Reading an antibody interface with glutaredoxin

The starting design was an antibody Fv set against the helices, strands and loops of a glutaredoxin from Ornithinimicrobiaceae. All structures here were modeled, so every binding effect is a prediction rather than a measurement.

Target: MPRATLLTTTACHLCEDAHQELSRRAGCGELSLEVVAVESDEGRALVATHRPAMFPLVLLDGRPLGHGRLSRRRLDAALRSGKVR

Starting design: VH: EVQLQESGPSLVKPSQTLSLTCSVTGDSITYASWSWIRKFPGNKLEYMGYIFLNGITYYHPSLKSRISITRDTSKNQYYLQLNSVTTEDTATYYCARSTSDYWGQGTSVTVSS VL: DIVLTQSPATLSVTPGDSVSLSCRASQSVSRLLHWYQQKSHESPRLLIKYANQLDSGIPSRFSGSGSGTDFTLSINSVETEDFGMYFCQQSLSSPRTFGGGTKLEIK

Computed backbone of the complex, before any changes:
């Protein structure tokens, strides 16, 4: 099962939107979800590693899917072909 | 279905090292975070620490000098090592996925002479 | 360390009662607050994640609310299988910490 990591900050509408969508897919069994706050120790480590230009940052199986507005199209493509990436 | 199972000794003498193994089936441990949690007599829970998806470990400060959490992705196992135990380390030890949706059954460990 | 203070320590109720359990954090944990149930001789069971999200397979009589420092777990019409220990846990800052627990027992 693909594993998504959602790196979020407070007062972030795009983070809330991504959280809702990824939680919905996790509930359907399409992925598992771990939410990481940017202000946490692990969140700061992810920022240092990936240096996202904006939030949220989404990782799929440890690799960046994107930052900012979550693209459902990009997510669907990654889930269909992510077995190779 | 994800399953976790603790294994290791049930009795350890003071000053020795407690070593526990968590065996994970039904999921790969590679891209998730994995925790050790213990329950003391008296129903108090302590989050001992976890290994994050990038391999960095996070430990309770009171344990930092004595604790080590490691993983072996080829065996799909992760480990707790707690050095220099005392009777105060007597507890039920649980492994869990750090999202806490899957827990092992727990293993009772007594530290006694 | 972020201290989580749960109250009351013990709550005695009759099946069918509705109850609320409190968890207060010593500093903000945002919405990174989770609730667990632990019955005798069982492993903890995740009930609520991220303050208000019901985990898969958990009955809808359970609900969570709050953010920042004040959080509540509510049980609407307690059933006999609900008696046991309830813990809150924060995952914002290392070390991750649990509250001291609330014992829900039959009156």
């Amino acid at each position: 099962m693909p594993r998504a990591t959602l790196l979020t900050t407070t007062a972030c509408h795009l983070c809330e939107d991504a959280h809702q969508e990824l939680s919905r897919r996790a509930g359907c069994g399409e992925l598992s979800l771990e939410v990481v706050a940017v202000e946490s120790d692990e969140g700061r480590a992810l920022v240092a590693t990936h240096r996202p230009a904006m939030f949220p940052l989404v990782l799929l199986d440890g690799r960046p899917l994107g930052h900012g507005r979550l693209s459902r199209r990009r997510l669907d493509a990654a889930l269909r072909s992510g077995k190779v990436r | 279905e994800v399953q976790l199972q603790e294994s290791g000794p049930s009795l350890v003498k003071p000053s020795q090292t407690l070593s526990l193994t968590c065996s994970v089936t039904g999921d790969s441990i590679t891209y998730a975070s994995w925790s050790w949690i213990r329950k003391f007599p008296g129903n108090k829970l302590e989050y001992m620490g976890y290994i994050f998806l990038n391999g960095i470990t996070y430990y309770h400060p009171s344990l930092k000098s004595r604790i080590s959490i490691t993983r072996d992705t080829s065996k799909n196992q992760y480990y707790l090592q707690l050095n220099s135990v005392t009777t105060e380390d007597t507890a039920t030890y649980y492994c869990a996925r750090s999202t806490s949706d899957y827990w092992g059954q727990g293993t009772s460990v007594t530290v006694s002479s | 360390d972020i201290v989580l203070t749960q109250s009351p320590a013990t709550l005695s109720v009759t099946p069918g009662d509705s109850v609320s359990l409190s968890c207060r954090a010593s500093q903000s944990v945002s919405r990174l607050l989770h609730w667990y149930q632990q019955k005798s001789h069982e492993s903890p069971r995740l009930l609520i994640k991220y303050a208000n999200q019901l985990d898969s397979g958990i009955p809808s009589r359970f609900s969570g609310s709050g953010s920042g420092t004040d959080f509540t777990l509510s049980i609407n019409s307690v059933e006999t299988e609900d008696f046991g220990m309830y813990f809150c846990q924060q995952s914002l800052s290392s070390p991750r910490t649990f509250g001291g627990g609330t014992k829900l027992e039959i009156k």

Binder residues are marked HC (heavy chain) or LC (light chain) and numbered sequentially along each chain; unmarked residues are the target's.

The heavy chain lay across strand residues R3, T5, E34 and V36, reaching D61 in a loop. The light chain covered helical H19, strand residues V35 and A37, and loop residue E39. The chains met at helical E42, which was contacted by HC Y50, HC F52, HC Y58 and LC R96. This design was the first running best, from which variants were made and against which they were compared.

1. HC Y58→M / LC R96→G. The CDR-H2 tyrosine had packed against D41 and E42 and hydrogen-bonded to the E42 backbone; the CDR-L3 arginine had formed a salt bridge with E42. Predicted affinity decreased sharply. No reliable pose emerged, plausibly because E42 lost both an aromatic neighbor and its countercharge.

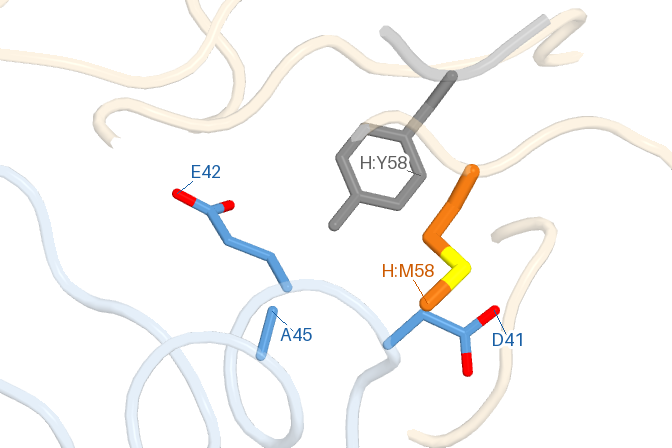
HC Y58→M beside D41, E42 and A45, with the old side chain gray, the new one orange and target residues blue. Dashes in these pictures mark polar contacts in a single prediction; the description keeps to bonds found in a majority of the models.

2. HC Y31→K / LC R96→E. The CDR-H1 tyrosine had rested on D61, and the arginine had paired with E42. The calculation strongly disfavored this variant and could not place it confidently. A glutamate facing E42 would turn attraction into repulsion, though the lysine may also have contributed.

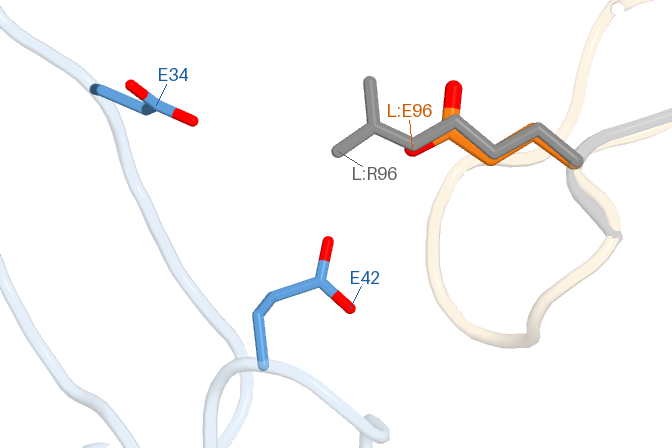
LC R96→E near E34 and E42, overlaid on the earlier pose.

3. HC S33→N / LC Y50→F. The CDR-H1 serine had hydrogen-bonded to E34. The CDR-L2 tyrosine had packed against H19 and V35 and hydrogen-bonded to the V35 backbone. The variant was a much poorer predicted binder, with no dependable pose. Phenylalanine lacks the hydroxyl for that backbone bond, and asparagine may have been too bulky beside E34.

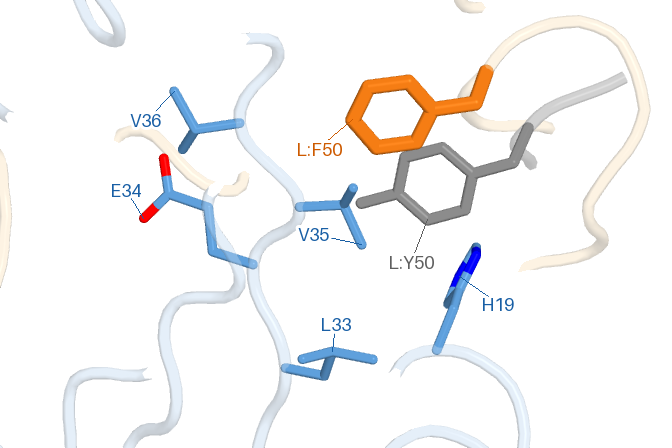
LC Y50→F beside H19 and strand residues L33 to V36.

4. HC Y31→D. This substitution removed the ring lying on D61. Predicted binding was essentially unchanged. The aspartate packed against and hydrogen-bonded to S32 instead, while HC T99 lost contact with E34. The new polar contact may have offset the lost packing, but the tyrosine stayed in the running best.

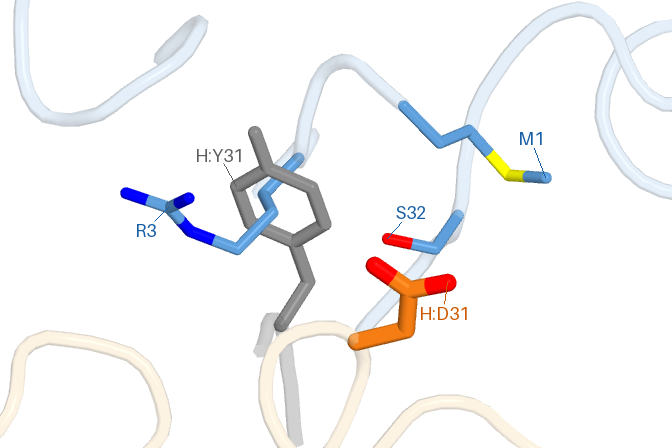
HC Y31→D near M1, R3 and S32, with the old binder overlaid on the new pose.

5. HC Y50→T / HC T99→D. The CDR-H2 tyrosine had hydrogen-bonded to E42, and the CDR-H3 threonine had packed against E34. Together the substitutions were expected to hurt badly, and the pose became uncertain. Threonine was probably too short to reach E42, while aspartate would bring negative charge toward E34.

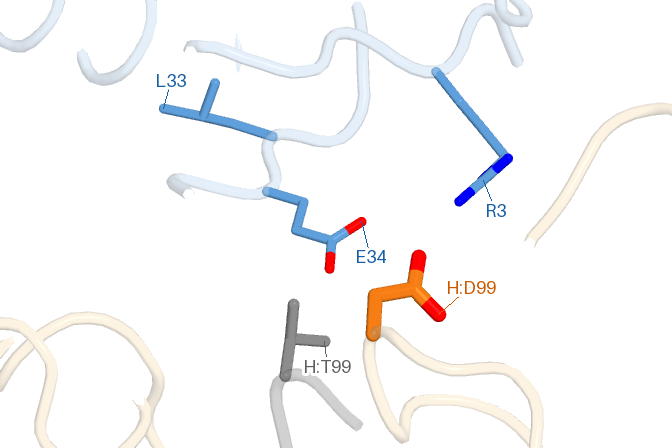
HC T99→D near R3, L33 and E34.

6. HC L53→Y / LC R31→S. The CDR-H2 leucine had touched T5; the CDR-L1 arginine had no stable partner. Predicted affinity hardly moved, and neither substitution was kept. The tyrosine lay against L46, L59 and G62, apparently trading one patch for another, while the serine also lacked a stable contact.

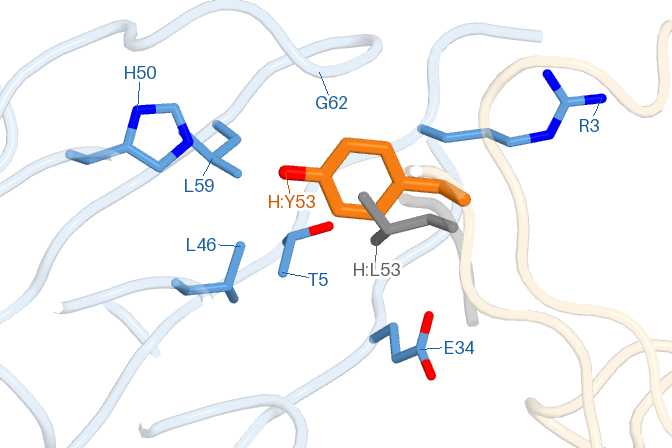
HC L53→Y near T5, L46, L59 and G62.

7. LC L32→F. This CDR-L1 leucine had packed against A37. Predicted affinity increased, and the variant became the running best. Phenylalanine covered V35 and V36 as well as A37, suggesting that a broad ring suited this nonpolar stretch of strand.

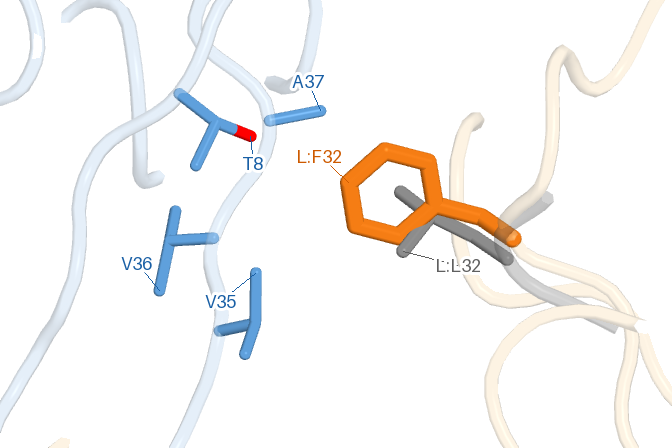
LC L32→F beside V35, V36 and A37.

8. HC F52→L / LC Y50→E. The CDR-H2 phenylalanine had packed against V36, E42 and L46, while the tyrosine had engaged H19 and V35. Predicted binding was greatly reduced. The pose shifted, leaving leucine on E42 alone and glutamate on V35 without the backbone bond. Contacts with R3 and E34 were lost, and new ones with D41, L46 and T8 apparently failed to compensate. The rings may have held the original orientation.

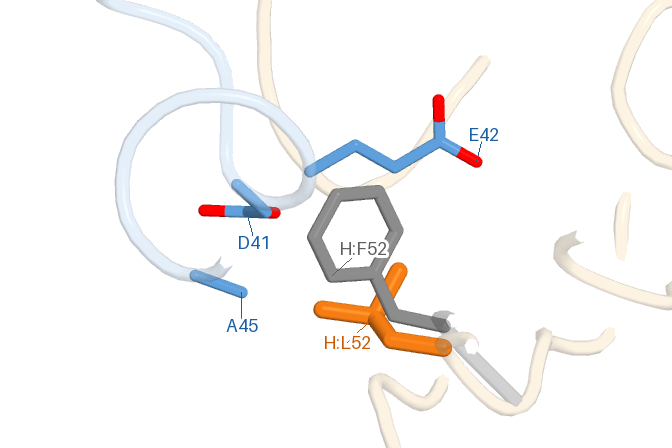
HC F52→L near D41, E42 and A45, with the old binder overlaid on the new pose.

9. HC D27→G / HC Y31→N. In the running best, the CDR-H1 aspartate had formed a salt bridge with R3, and the tyrosine had covered D61 and G62. The calculation disfavored the pair. Glycine made no lasting contact, asparagine touched only D61, and hydrogen bonds from the HC S28 backbone to R3 and from HC S33 to E34 disappeared. Since HC position 31 had tolerated aspartate, the missing salt bridge was the likelier cause.

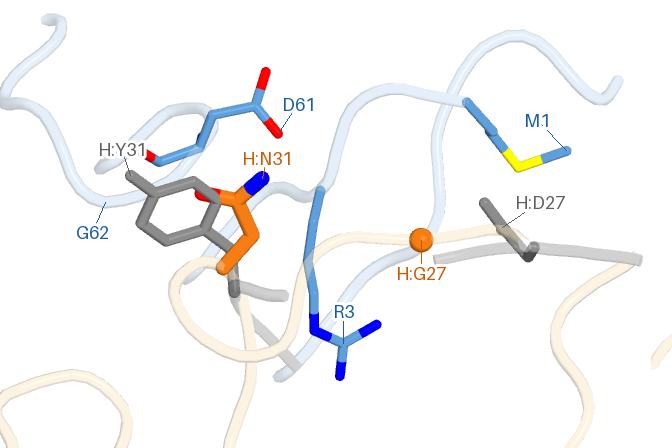
HC D27→G / HC Y31→N near M1, R3, D61 and G62.

10. LC Q53→E / LC L92→D. The CDR-L2 glutamine had hydrogen-bonded to H19 and S23, and the CDR-L3 leucine had packed against E39. This was a far poorer predicted binder, lacking a trustworthy pose. Aspartate beside E39 could have replaced packing with repulsion, although this variant alone could not separate the substitutions.

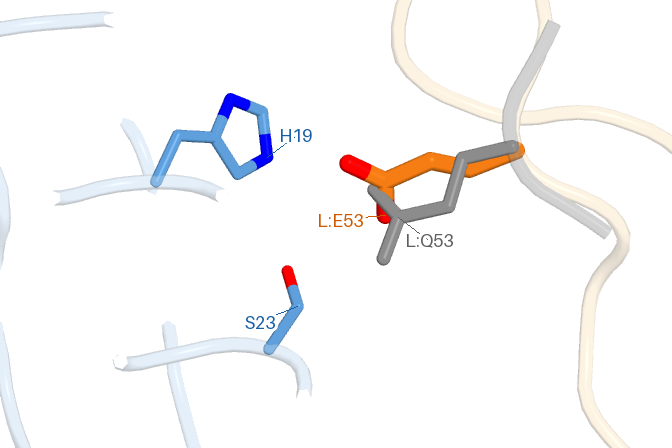
LC Q53→E beside H19 and S23.

11. HC Y31→H / LC S94→K. The tyrosine had lain on D61 and G62; the CDR-L3 serine had only grazed D41. Predicted affinity fell steeply, and no convincing pose was found. The earlier contacts did not explain this, since lysine might have complemented D41; crowding was one possibility.

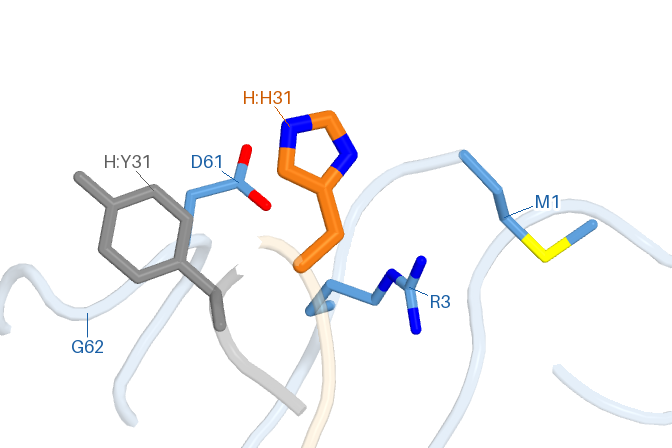
HC Y31→H near R3, D61 and G62, overlaid on the earlier pose.

12. HC R97→N / LC R96→V. The CDR-H3 arginine had sat near the like-charged R3, while the light-chain arginine had paired with E42. The pair was strongly disfavored by the calculation, and its placement was unreliable. Any relief of repulsion near R3 was probably outweighed by losing the salt bridge.

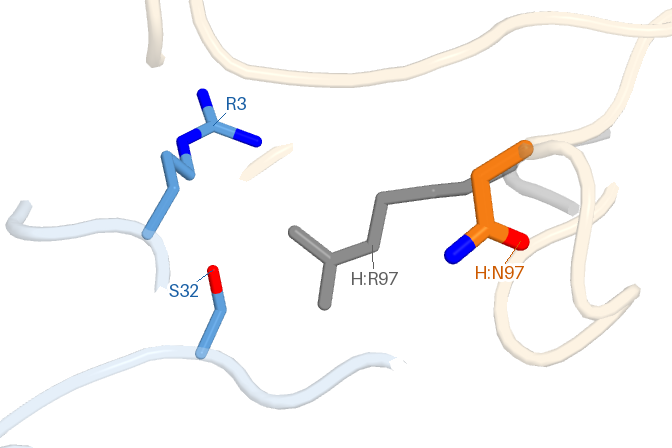
HC R97→N near R3 and S32, overlaid on the earlier pose.

13. HC S98→G / LC Q53→E. The CDR-H3 serine had brushed E34, and the glutamine had hydrogen-bonded to H19 and S23. Predicted binding was improved, making this the running best. Glutamate retained those bonds, perhaps as a stronger acceptor, while glycine made no steady contact and may have relaxed its loop. Either could have supplied the gain. The result also pointed toward LC L92→D as the problem in variant 10.

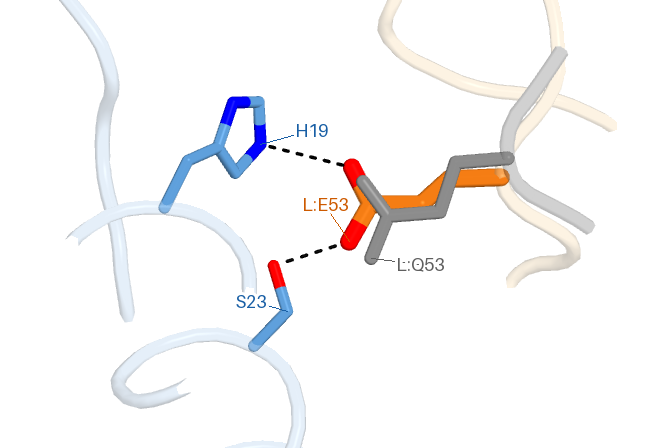
LC Q53→E with H19 and S23.

14. HC A32→G / LC R31→Y. The CDR-H1 alanine had packed against R3, and the arginine had barely reached H19. This better predicted binder became the running best. Tyrosine packed against H19, while glycine only skimmed R3 and E34. The HC S33 backbone gained a hydrogen bond to E34, although the HC S28 bond to R3 and HC T99 packing on E34 were lost. Aromatic packing, a closer backbone approach, or both may have helped.

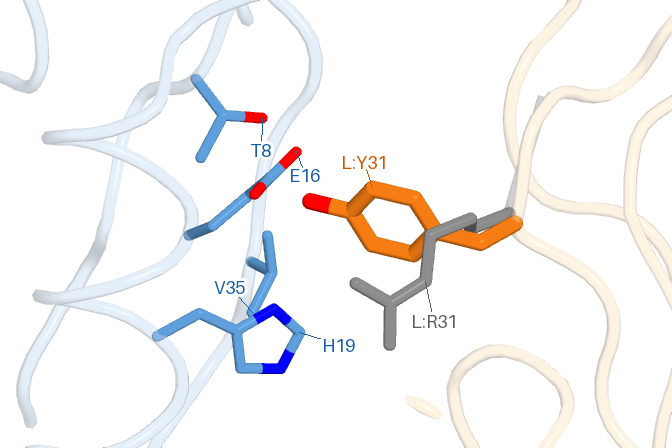
LC R31→Y near T8, E16, H19 and V35.

15. LC F32→L / LC E53→Q. The phenylalanine had covered V35, V36 and A37, and the glutamate had bonded to H19 and S23. Restoring the starting residues was expected to hurt considerably. Leucine lost V36, while glutamine kept the hydrogen bonds. Reduced strand coverage fitted the lesson of variant 7, though the lost charge may also have mattered.

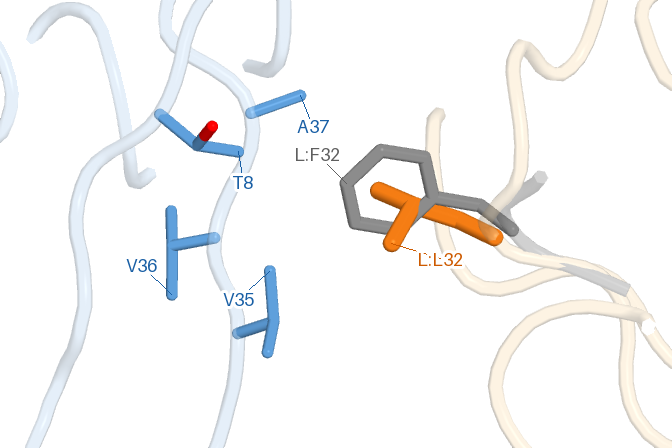
LC F32→L beside V35, V36 and A37.

16. HC G32→A / LC R96→Y. The glycine had lightly touched R3 and E34, and the arginine had paired with E42. Predicted binding was much reduced. Alanine packed against R3, restoring the HC S28 and HC T99 contacts at the expense of the HC S33 backbone bond. Tyrosine hydrogen-bonded to E42, but a neutral donor was probably a poor replacement for a positive charge.

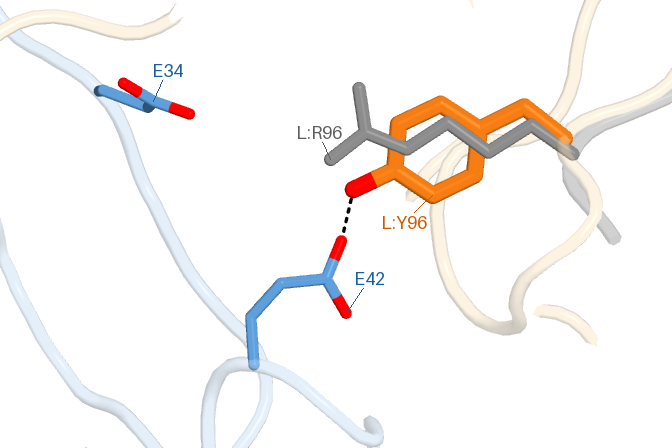
LC R96→Y near E34 and E42.

The overall best was variant 14, carrying HC A32→G / HC S98→G / LC R31→Y / LC L32→F / LC Q53→E. It was a far better predicted binder than the start, with a confidently modeled interface.

Final design: VH: EVQLQESGPSLVKPSQTLSLTCSVTGDSITYGSWSWIRKFPGNKLEYMGYIFLNGITYYHPSLKSRISITRDTSKNQYYLQLNSVTTEDTATYYCARGTSDYWGQGTSVTVSS VL: DIVLTQSPATLSVTPGDSVSLSCRASQSVSYFLHWYQQKSHESPRLLIKYANELDSGIPSRFSGSGSGTDFTLSINSVETEDFGMYFCQQSLSSPRTFGGGTKLEIK

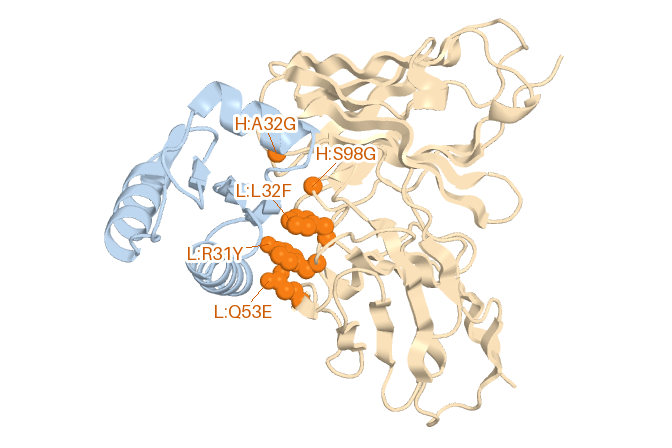
The final complex, with the target pale blue, the binder pale orange and side chains differing from the start as orange spheres.

For this target, the predictions favored a positive partner for E42, LC R96, surrounded by aromatic HC Y50, HC F52 and HC Y58. Every variant replacing that arginine was strongly disfavored, though each carried another substitution. The V35 to A37 strand suited a broad ring at LC F32, the only gain isolated to one substitution, with LC Y50 bonding to its backbone.

The favored design also offered H19 aromatic packing from LC Y31 and an acceptor, shared with S23, at LC E53. It paired R3 with acidic HC D27 and gave E34 a small donor, HC S33, with glycines nearby at HC positions 32 and 98. HC positions 31 and 53 tolerated some change. On the evidence of paired substitutions, the predictions argued against acids facing E34, E39 or E42, against shrinking the central rings, and against giving up the salt bridges.